An alanine on one of the target's helices offers little more than a methyl group and its backbone, so a neighboring protein can come very close. It belongs to a MarR family winged helix-turn-helix transcriptional regulator from Arthrobacter, paired here with a 64-residue minibinder. Every structure and outcome below is computed, and none comes from a binding measurement.

Target: MTETSGPADLPAGDATPPSGTEPDKDTAIEDLEQELSVLWRRARASSHRIAREVHPEMEPSAYGLMVLLHQQGPMRLTDLAAAVGVGKPSLSRQVAMLQALGLVEKHADPEDGRAQPINLTKVGAARLEGTATARKEHFRRTWTGWEAEELHTLVRLLHKLNASVRRAGDQPDDEPPGPDGSDGS

Starting binder: QSFYSERLPRAFLRYLIFEKGIRSQEEVLENFRKIVEENPDISPEDAKAFANFIRENFEEELRQ

In silico complex, binder last:
């Protein structure tokens, strides 16, 4: 059914109607930017608090490493760095801190003695699981005053937003110039 | 800035004393050698600073 063109097939030669623009959409975008800014600031502050609930010396990025190890099982430092998308020196310091806190450990790989997969200790797993339980309970309380319909709508809209951000991130505007230097004129 | 000379060794010392129940400075230093072996990014200078922190602060941390 390609006969009916999508929204991108606007009438040819039609100037944008003077009253076709909705001022409410531009205002809504500005309001959304403000609300997202507040949300991100609170999430950043919450990330520090959540990490400290696992351990007082823990940084938020180290908490994320524990979650990944819990989900994926043992990982080598290089594989962990690739999965998180951070530089190896920063990751190595976070792993050393987690090790010093008794939350992760390294094992000798029987096939390669220099490859030392990193895994959660029993203490690390228990602390992560305890924090996750408390976090789920706190999260549920946030929504106490919300109707189920409102939550379903929010989930749908957040899903749509996440898809929109992913498509925008796929644009090549931050890609380096081609190796042959030819312009695409 | 003081990661290997203060933050890491303090976290390590507190873990061993309060969660592992270690009461001997020598035993803490034995466990420290394992950390150095498993973390090649720790330079000899940083390893020395790490160990010095343990020696200088063990008794104070034990009393907490």
């Amino acid at each position: 059914m390609t006969e009916t063109s999508g929204p991108a097939d606007l009438p040819a030669g039609d100037a944008t109607p003077p009253s076709g623009t909705e001022p409410d959409k531009d205002t809504a975008i500005e309001d959304l930017e403000q609300e997202l800014s507040v949300l991100w600031r609170r999430a950043r502050a919450s990330s520090h608090r959540i990490a400290r609930e696992v351990h007082p010396e823990m940084e938020p990025s180290a908490y994320g490493l524990m979650v990944l190890l819990h989900q994926q099982g043992p990982m080598r430092l290089t594989d962990l760095a690739a999965a998180v998308g951070v530089g190896k020196p920063s990751l190595s310091r976070q792993v050393a801190m987690l090790q010093a806190l008794g939350l992760v450990e390294k094992h000798a790989d029987p096939e390669d003695g220099r490859a030392q997969p990193i895994n959660l200790t029993k203490v690390g797993a228990a602390r992560l699981e305890g924090t996750a339980t408390a976090r789920k309970e706190h999260f549920r309380r946030t929504w106490t005053g919300w109707e189920a319909e409102e939550l379903h709508t929010l989930v749908r809209l957040l899903h749509k937003l996440n898809a929109s951000v992913r498509r925008a991130g796929d644009q090549p505007d931050d890609e380096p110039p081609g190796p042959d230097g030819s312009d695409g004129s | 800035q003081s990661f290997y000379s203060e933050r890491l060794p303090r976290a390590f010392l507190r873990y061993l004393i309060f969660e592992k129940g270690i009461r001997s400075q020598e035993e803490v230093l034995e466990n420290f050698r394992k950390i150095v072996e498993e973390n090649p990014d720790i330079s000899p200078e940083d390893a020395k600073a790490f160990a010095n922190f343990i020696r200088e602060n063990f008794e104070e941390e034990l009393r907490q």

That alanine is the target's Ala100, and the binder's Leu8 and Phe12 start out against it. Each candidate is made from the running best, initially the starting binder, and compared with it.

The first candidate has histidine in place of Phe12, on the binder's first helix beside the target's Ala100, and arginine in place of Glu37, a second-helix residue with no steady target contact. With both changes, it is predicted to bind more tightly, and it becomes the running best. His12 still rests on Ala100 and adds a hydrogen bond to its backbone, which a phenyl ring cannot offer. The binder's Ile35 shifts from the target's Gln99 to Ala100, while Arg37 stays clear. The new bond plausibly helps, but the two changes share the result.

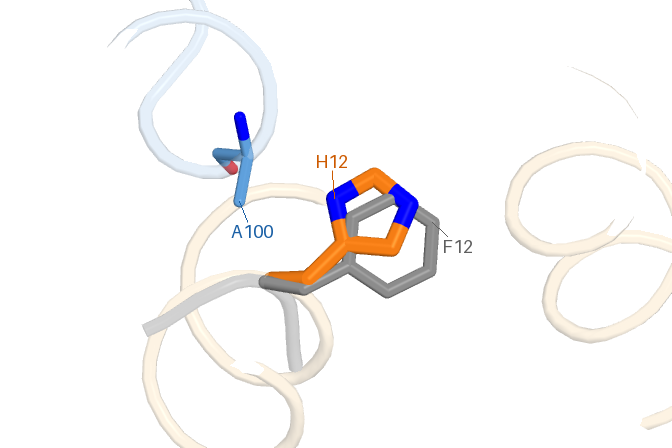
Histidine in place of Phe12 beside the target's Ala100, with the old side chain gray, the new one orange and the target blue. These views use one predicted model apiece and draw its polar contacts as dashes; a bond that most other predictions lack is treated as absent in the text.

Next come glycine in place of Ser2 and valine in place of Ile22, both in loops, with alanine in place of Val28 in the second helix. None of the old residues touches the target steadily. Introducing these changes increases predicted affinity, and all are carried forward. Gly2 only grazes the target's Met97, but the binder's Phe3, Arg7 and Leu8 gain contact with the target's Ala96, Glu57 and Leu101, respectively. The binder's Glu19 loses its salt bridge to the target's Arg127, and Asp41 its packing against the target's Ser92. The binder may be settling differently, though no single change can be credited.

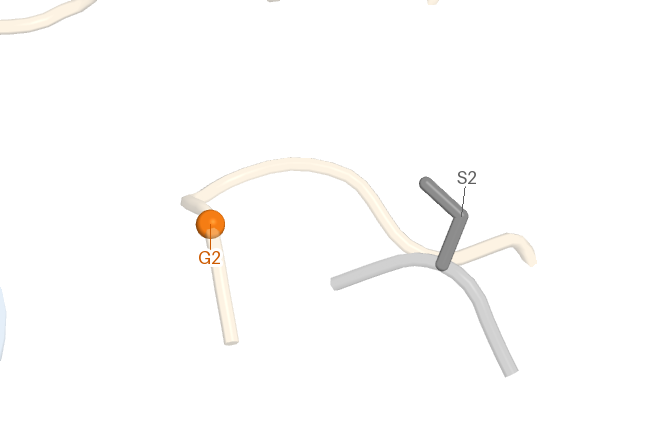
Glycine in place of Ser2, with the old binder laid onto the new pose and no target residue near enough to draw.

Now consider tyrosine in place of Glu38. This second-helix glutamate hydrogen-bonds to the target's Gln99 and lies against the target's Lys106, with a backbone hydrogen bond there too. What the change does to predicted binding is weaken it greatly, so it is dropped. The candidate has no reliable placement on the target. A flexible, negatively charged side chain probably suits this glutamine and lysine better than a bulky ring.

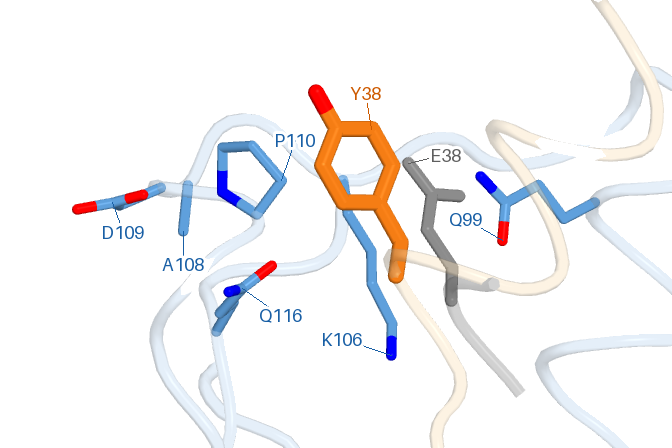
Tyrosine in place of Glu38, near the target's Gln99, Lys106 and Gln116.

Another candidate puts leucine in place of Ile42, a loop residue that brushes the target's Ala96. Following this change, predicted binding is reduced, and isoleucine stays. Leu42 brushes the same alanine, but the binder's Phe3 loses contact with it, and Asp41 loses its hydrogen bond to the target's Ser92. Isoleucine's particular shape may help position the loop.

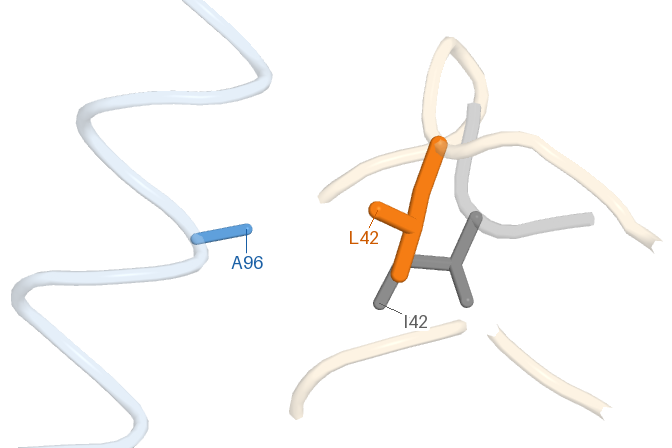
Leucine in place of Ile42, beside the target's Ala96.

Tyrosine in place of Glu38 returns, now with methionine in place of Asn39. The glutamate engages the target's Gln99 and Lys106, and the loop asparagine hydrogen-bonds to both while resting on the target's Ala96. This candidate is expected to bind far less tightly than the running best, and it is set aside. No dependable pose emerges. Methionine lacks asparagine's hydrogen-bonding amide, but the tyrosine alone is already very costly, so methionine's share is unknown.

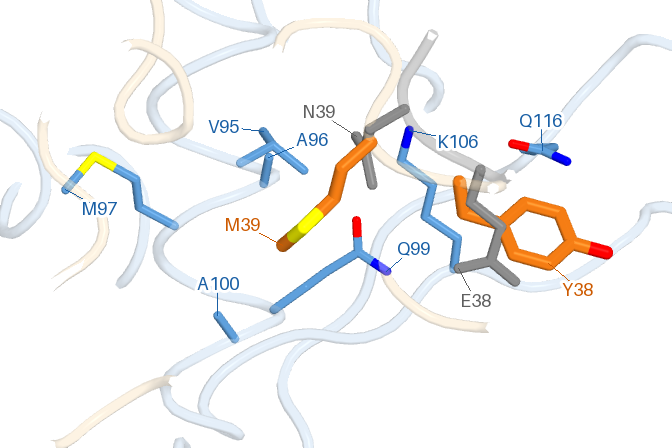
Tyrosine in place of Glu38 and methionine in place of Asn39, laid onto the earlier design's pose near the target's Ala96, Gln99 and Lys106.

In the binder's opening loop, tyrosine goes in place of Phe3, which lies against the target's Ala96 and Met97. Introducing it sharply decreases predicted affinity, so phenylalanine remains. Tyr3 keeps Met97 but contacts the target's Arg93 instead of Ala96. Only a hydroxyl distinguishes the two rings, which suggests that this nonpolar patch accommodates a polar tip poorly.

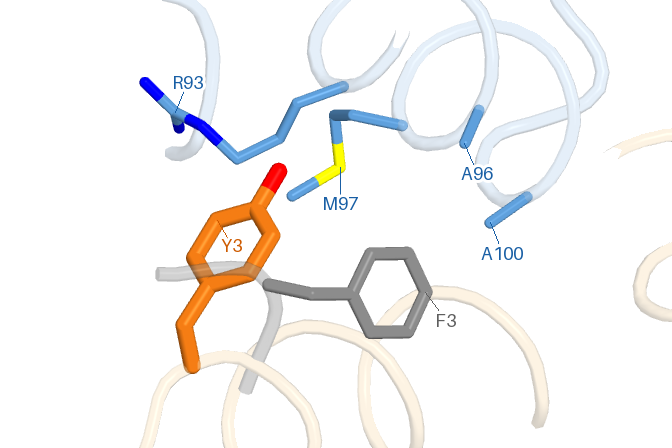
Tyrosine in place of Phe3, among the target's Arg93, Ala96, Met97 and Ala100.

Glutamate in place of Arg37 restores the starting residue at a position with no steady target contact. What this does to modelled binding is weaken it, and arginine is retained. Glu37 makes no steady contact either, so the contacts do not explain the result. It does suggest that Arg37 contributes to the first candidate's gain, perhaps through longer-range charge effects.

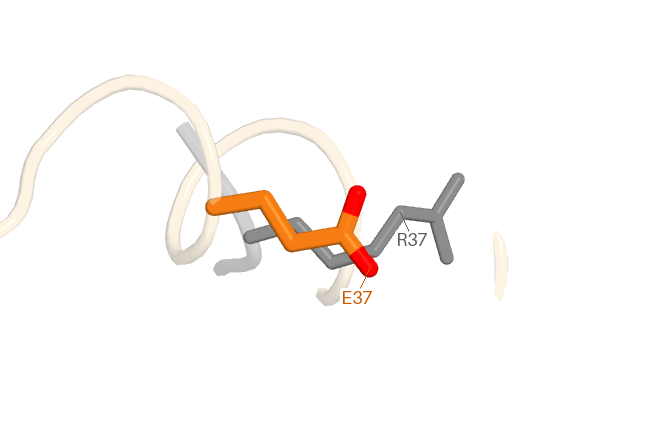
Glutamate in place of Arg37, with no target residue near enough to draw.

The next candidate combines phenylalanine in place of Tyr4, in the opening loop, with histidine in place of Phe50 and lysine in place of Glu60, both in the third helix. Only Phe50 reaches the target, skimming Ala100. Following these changes, predicted binding is greatly reduced, and none is kept. None of the new residues holds a steady target contact. The binder's Ile35 gains the target's Ala96, but His12 loses its bond to the backbone of Ala100. A more polar residue at position 50 might disturb the packing behind the interface, though its effect is not isolated.

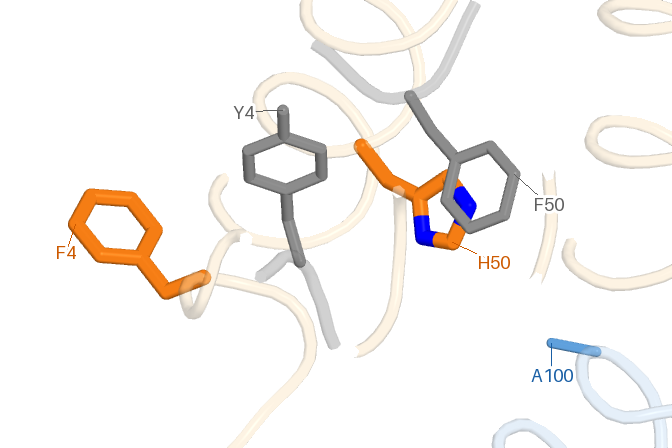
Histidine in place of Phe50 and phenylalanine in place of Tyr4, shown with the target's Ala100.

Isoleucine in place of Leu8 is then paired with leucine in place of Asn39. From the first helix, Leu8 covers the target's Met97, Ala100 and Leu101, while Asn39 touches the target's Ala96 and bonds to Gln99 and Lys106. This candidate is predicted to bind much less tightly, and the running best stands. Its position on the target is uncertain. Isoleucine branches closer to the helix backbone, and leucine cannot make asparagine's side-chain hydrogen bonds, so either change could be responsible.

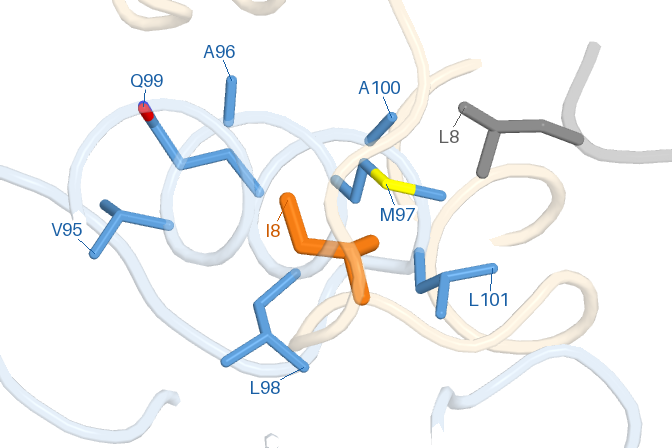
Isoleucine in place of Leu8, laid onto the earlier design's pose near the target's Met97, Ala100 and Leu101.

Also in the first helix, alanine goes in place of Pro9, which has no steady target contact. Introducing it increases predicted affinity, giving a new running best. Ala9 stays off the target too, but the binder's Phe3 now also reaches the target's Ala100. Alanine favors helices and supplies the backbone NH that proline lacks, so it may help this segment present its interface side chains.

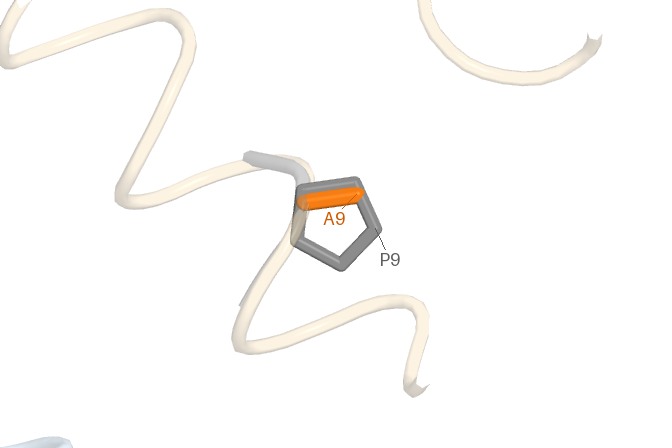
Alanine in place of Pro9, with no target residue near enough to draw.

Two positions along, leucine goes in place of Ala11, which lightly touches the target's His55, Glu57 and Leu101. What this does to predicted binding is weaken it substantially, so alanine stays. Leu11 makes fuller contact with His55 and Leu101, showing that more contact need not mean a better design. The space probably suits a small side chain.

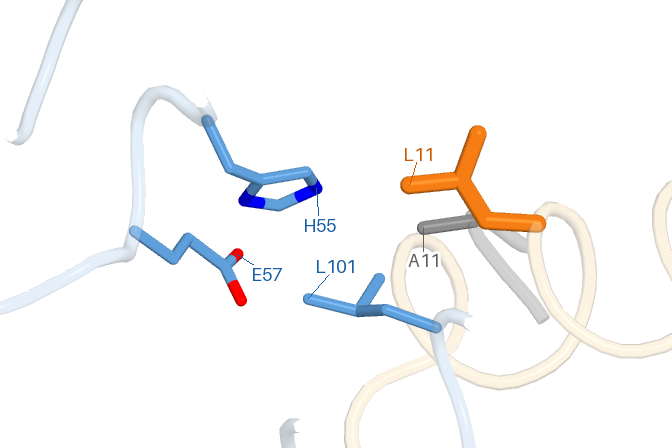
Leucine in place of Ala11, near the target's His55, Glu57 and Leu101.

Leucine in place of Tyr15 comes with valine in place of Ile42. The first-helix tyrosine spans the target's Leu101, Gly102 and Val123, and the isoleucine now rests on the target's Ala96. Following these changes, predicted binding is reduced, and both are discarded. Leu15 retains only Gly102, and Val42 just grazes Ala96. The binder's Asp41 gains packing against the target's Ser92, but Phe3 loses Ala100. Both replacements are smaller, and either may leave useful surface uncovered.

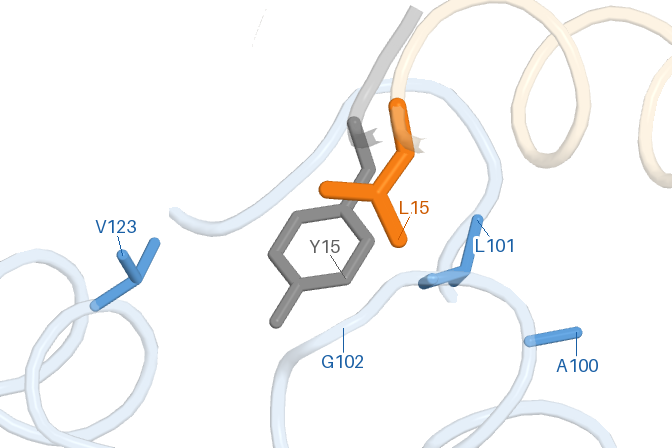
Leucine in place of Tyr15, near the target's Ala100, Leu101, Gly102 and Val123.

Another combination has phenylalanine in place of Tyr15, tryptophan in place of Glu19 and glutamate in place of Asp41. Tyr15 covers the target's Leu101, Gly102 and Val123; Glu19, a helical turn away, touches Val123; and Asp41, in a loop, hydrogen-bonds to the target's Ser92. Taken together, the changes are expected to loosen binding greatly, and they are not kept. Trp19 still meets Val123 and Glu41 bonds to and lies against Ser92, but the binder's Ile35 loses the target's Gln99. Phe15, like leucine, retains only Gly102, hinting that tyrosine's full reach matters, although neither replacement is tested alone.

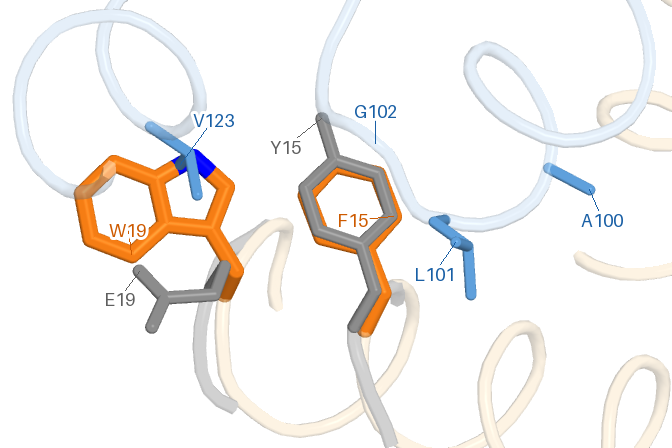
Phenylalanine in place of Tyr15 and tryptophan in place of Glu19, near the target's Leu101, Gly102 and Val123.

Leucine now goes in place of both Ala11 and His12. The alanine skims the target's His55, Glu57 and Leu101, and the histidine rests on the target's Ala100 and bonds to its backbone. Introducing the pair greatly decreases predicted affinity, so the running best holds. The complex cannot be modelled with confidence. Leu12 has no side-chain hydrogen bond to offer, but Leu11 alone could account for the loss.

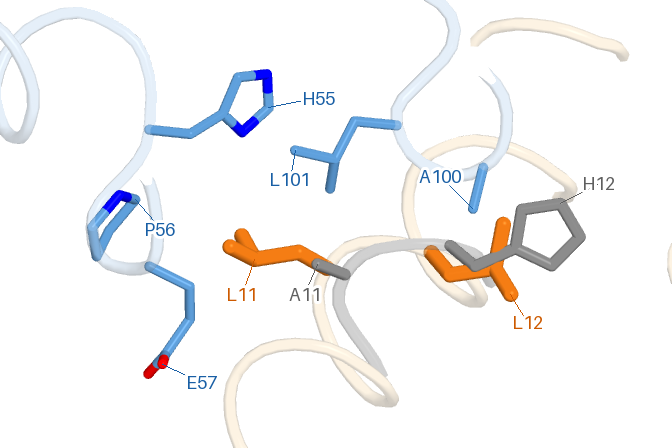
Leucine in place of Ala11 and His12, near the target's His55, Glu57, Ala100 and Leu101.

On the second helix, leucine goes in place of Ile35, which lies against the target's Gln99 and Ala100. What this does to predicted binding is leave it about as is, and isoleucine stays. Leu35 meets the same residues, though the binder's Glu38 loses its packing against the target's Lys106. Either nonpolar shape seems to serve here.

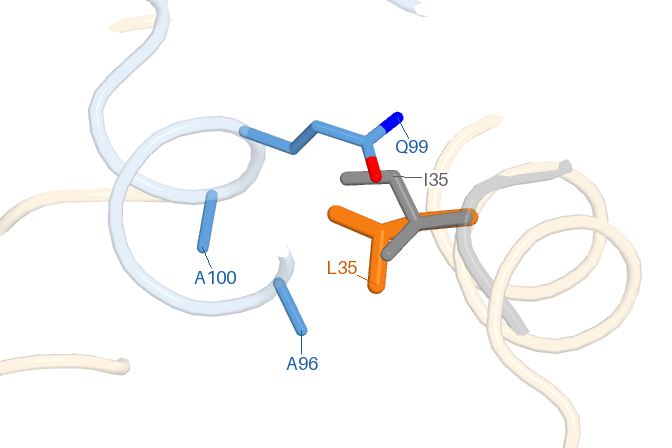
Leucine in place of Ile35, beside the target's Ala96, Gln99 and Ala100.

A further candidate has tyrosine in place of His12, lysine in place of Glu38 and aspartate in place of Pro40. His12 bonds to the target's Ala100 backbone, Glu38 engages the target's Gln99 and Lys106, and Pro40, in a loop, has no steady contact. Following these changes, predicted binding is greatly reduced, and all are dropped. Tyr12 touches Ala100 without the hydrogen bond, and Asp40 stays clear. Lys38 keeps backbone hydrogen bonding with Lys106 but loses Gln99. The missing bonds and a positive charge beside a lysine are plausible causes that cannot be separated.

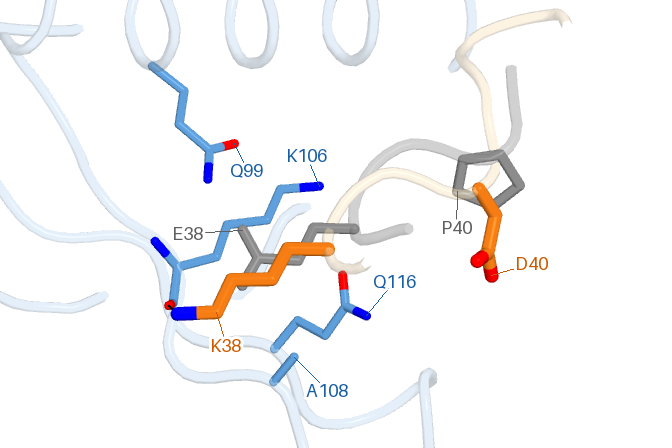
Lysine in place of Glu38 and aspartate in place of Pro40, shown with the target's Gln99, Lys106 and Gln116.

Leucine in place of Arg7 is joined by glutamine in place of Glu19 and arginine in place of Glu38. The first-helix arginine forms a salt bridge with the target's Glu57, Glu19 touches the target's Val123, and Glu38 holds the target's Gln99 and Lys106. This candidate is predicted to bind far less tightly, and it is set aside. No trustworthy arrangement is found. Removing a salt bridge and again reversing the charge at position 38 could each contribute.

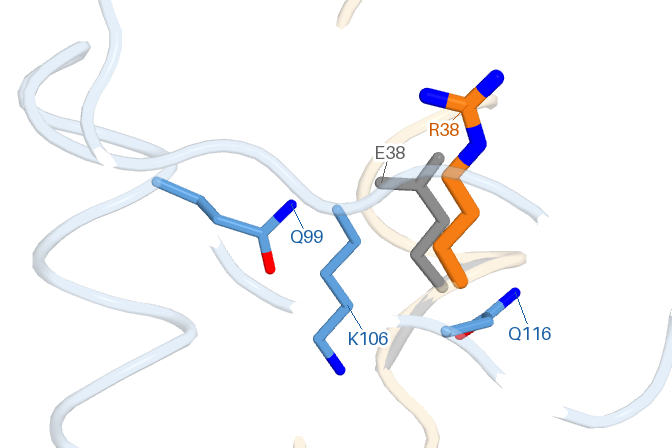
Arginine in place of Glu38, laid onto the earlier design's pose near the target's Gln99, Lys106 and Gln116.

The best design overall is the candidate that introduces Ala9, which also carries Gly2, His12, Val22, Ala28 and Arg37. It is predicted to bind far better than the starting binder, with a confidently modelled interface.

Final binder: QGFYSERLARAHLRYLIFEKGVRSQEEALENFRKIVRENPDISPEDAKAFANFIRENFEEELRQ

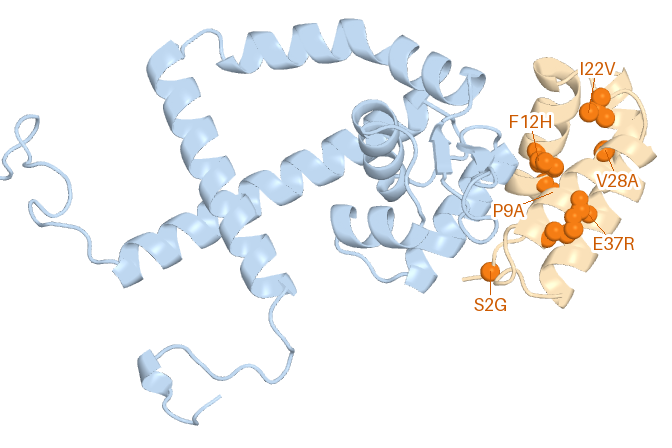
The whole final complex, with the target pale blue, the binder pale orange and side chains that differ from the start as orange spheres.

The predictions favor close nonpolar cover of the target's Ala96, Met97, Ala100 and Leu101, supplied by the binder's Phe3, Leu8, Ile42 and either isoleucine or leucine at position 35. Beside these, the preferred design has a small residue at 11, a histidine at 12 that bonds to the target's Ala100 backbone, and a tyrosine at 15 reaching the target's Leu101, Gly102 and Val123.

Around that patch, the predictions favor polar partners: the binder's Glu38 and Asn39 for the target's Gln99 and Lys106, Arg7 for the target's Glu57, and Asp41 for the target's Ser92. Of these, only Glu38 is tested by a change on its own. Away from the interface, alanine at 9 and arginine at 37 are preferred. The clearest things to avoid are a hydroxyl on the ring at 3, added bulk at 11, leucine at 42 and tyrosine at 38, where positively charged replacements also appear only in candidates predicted to bind far less tightly.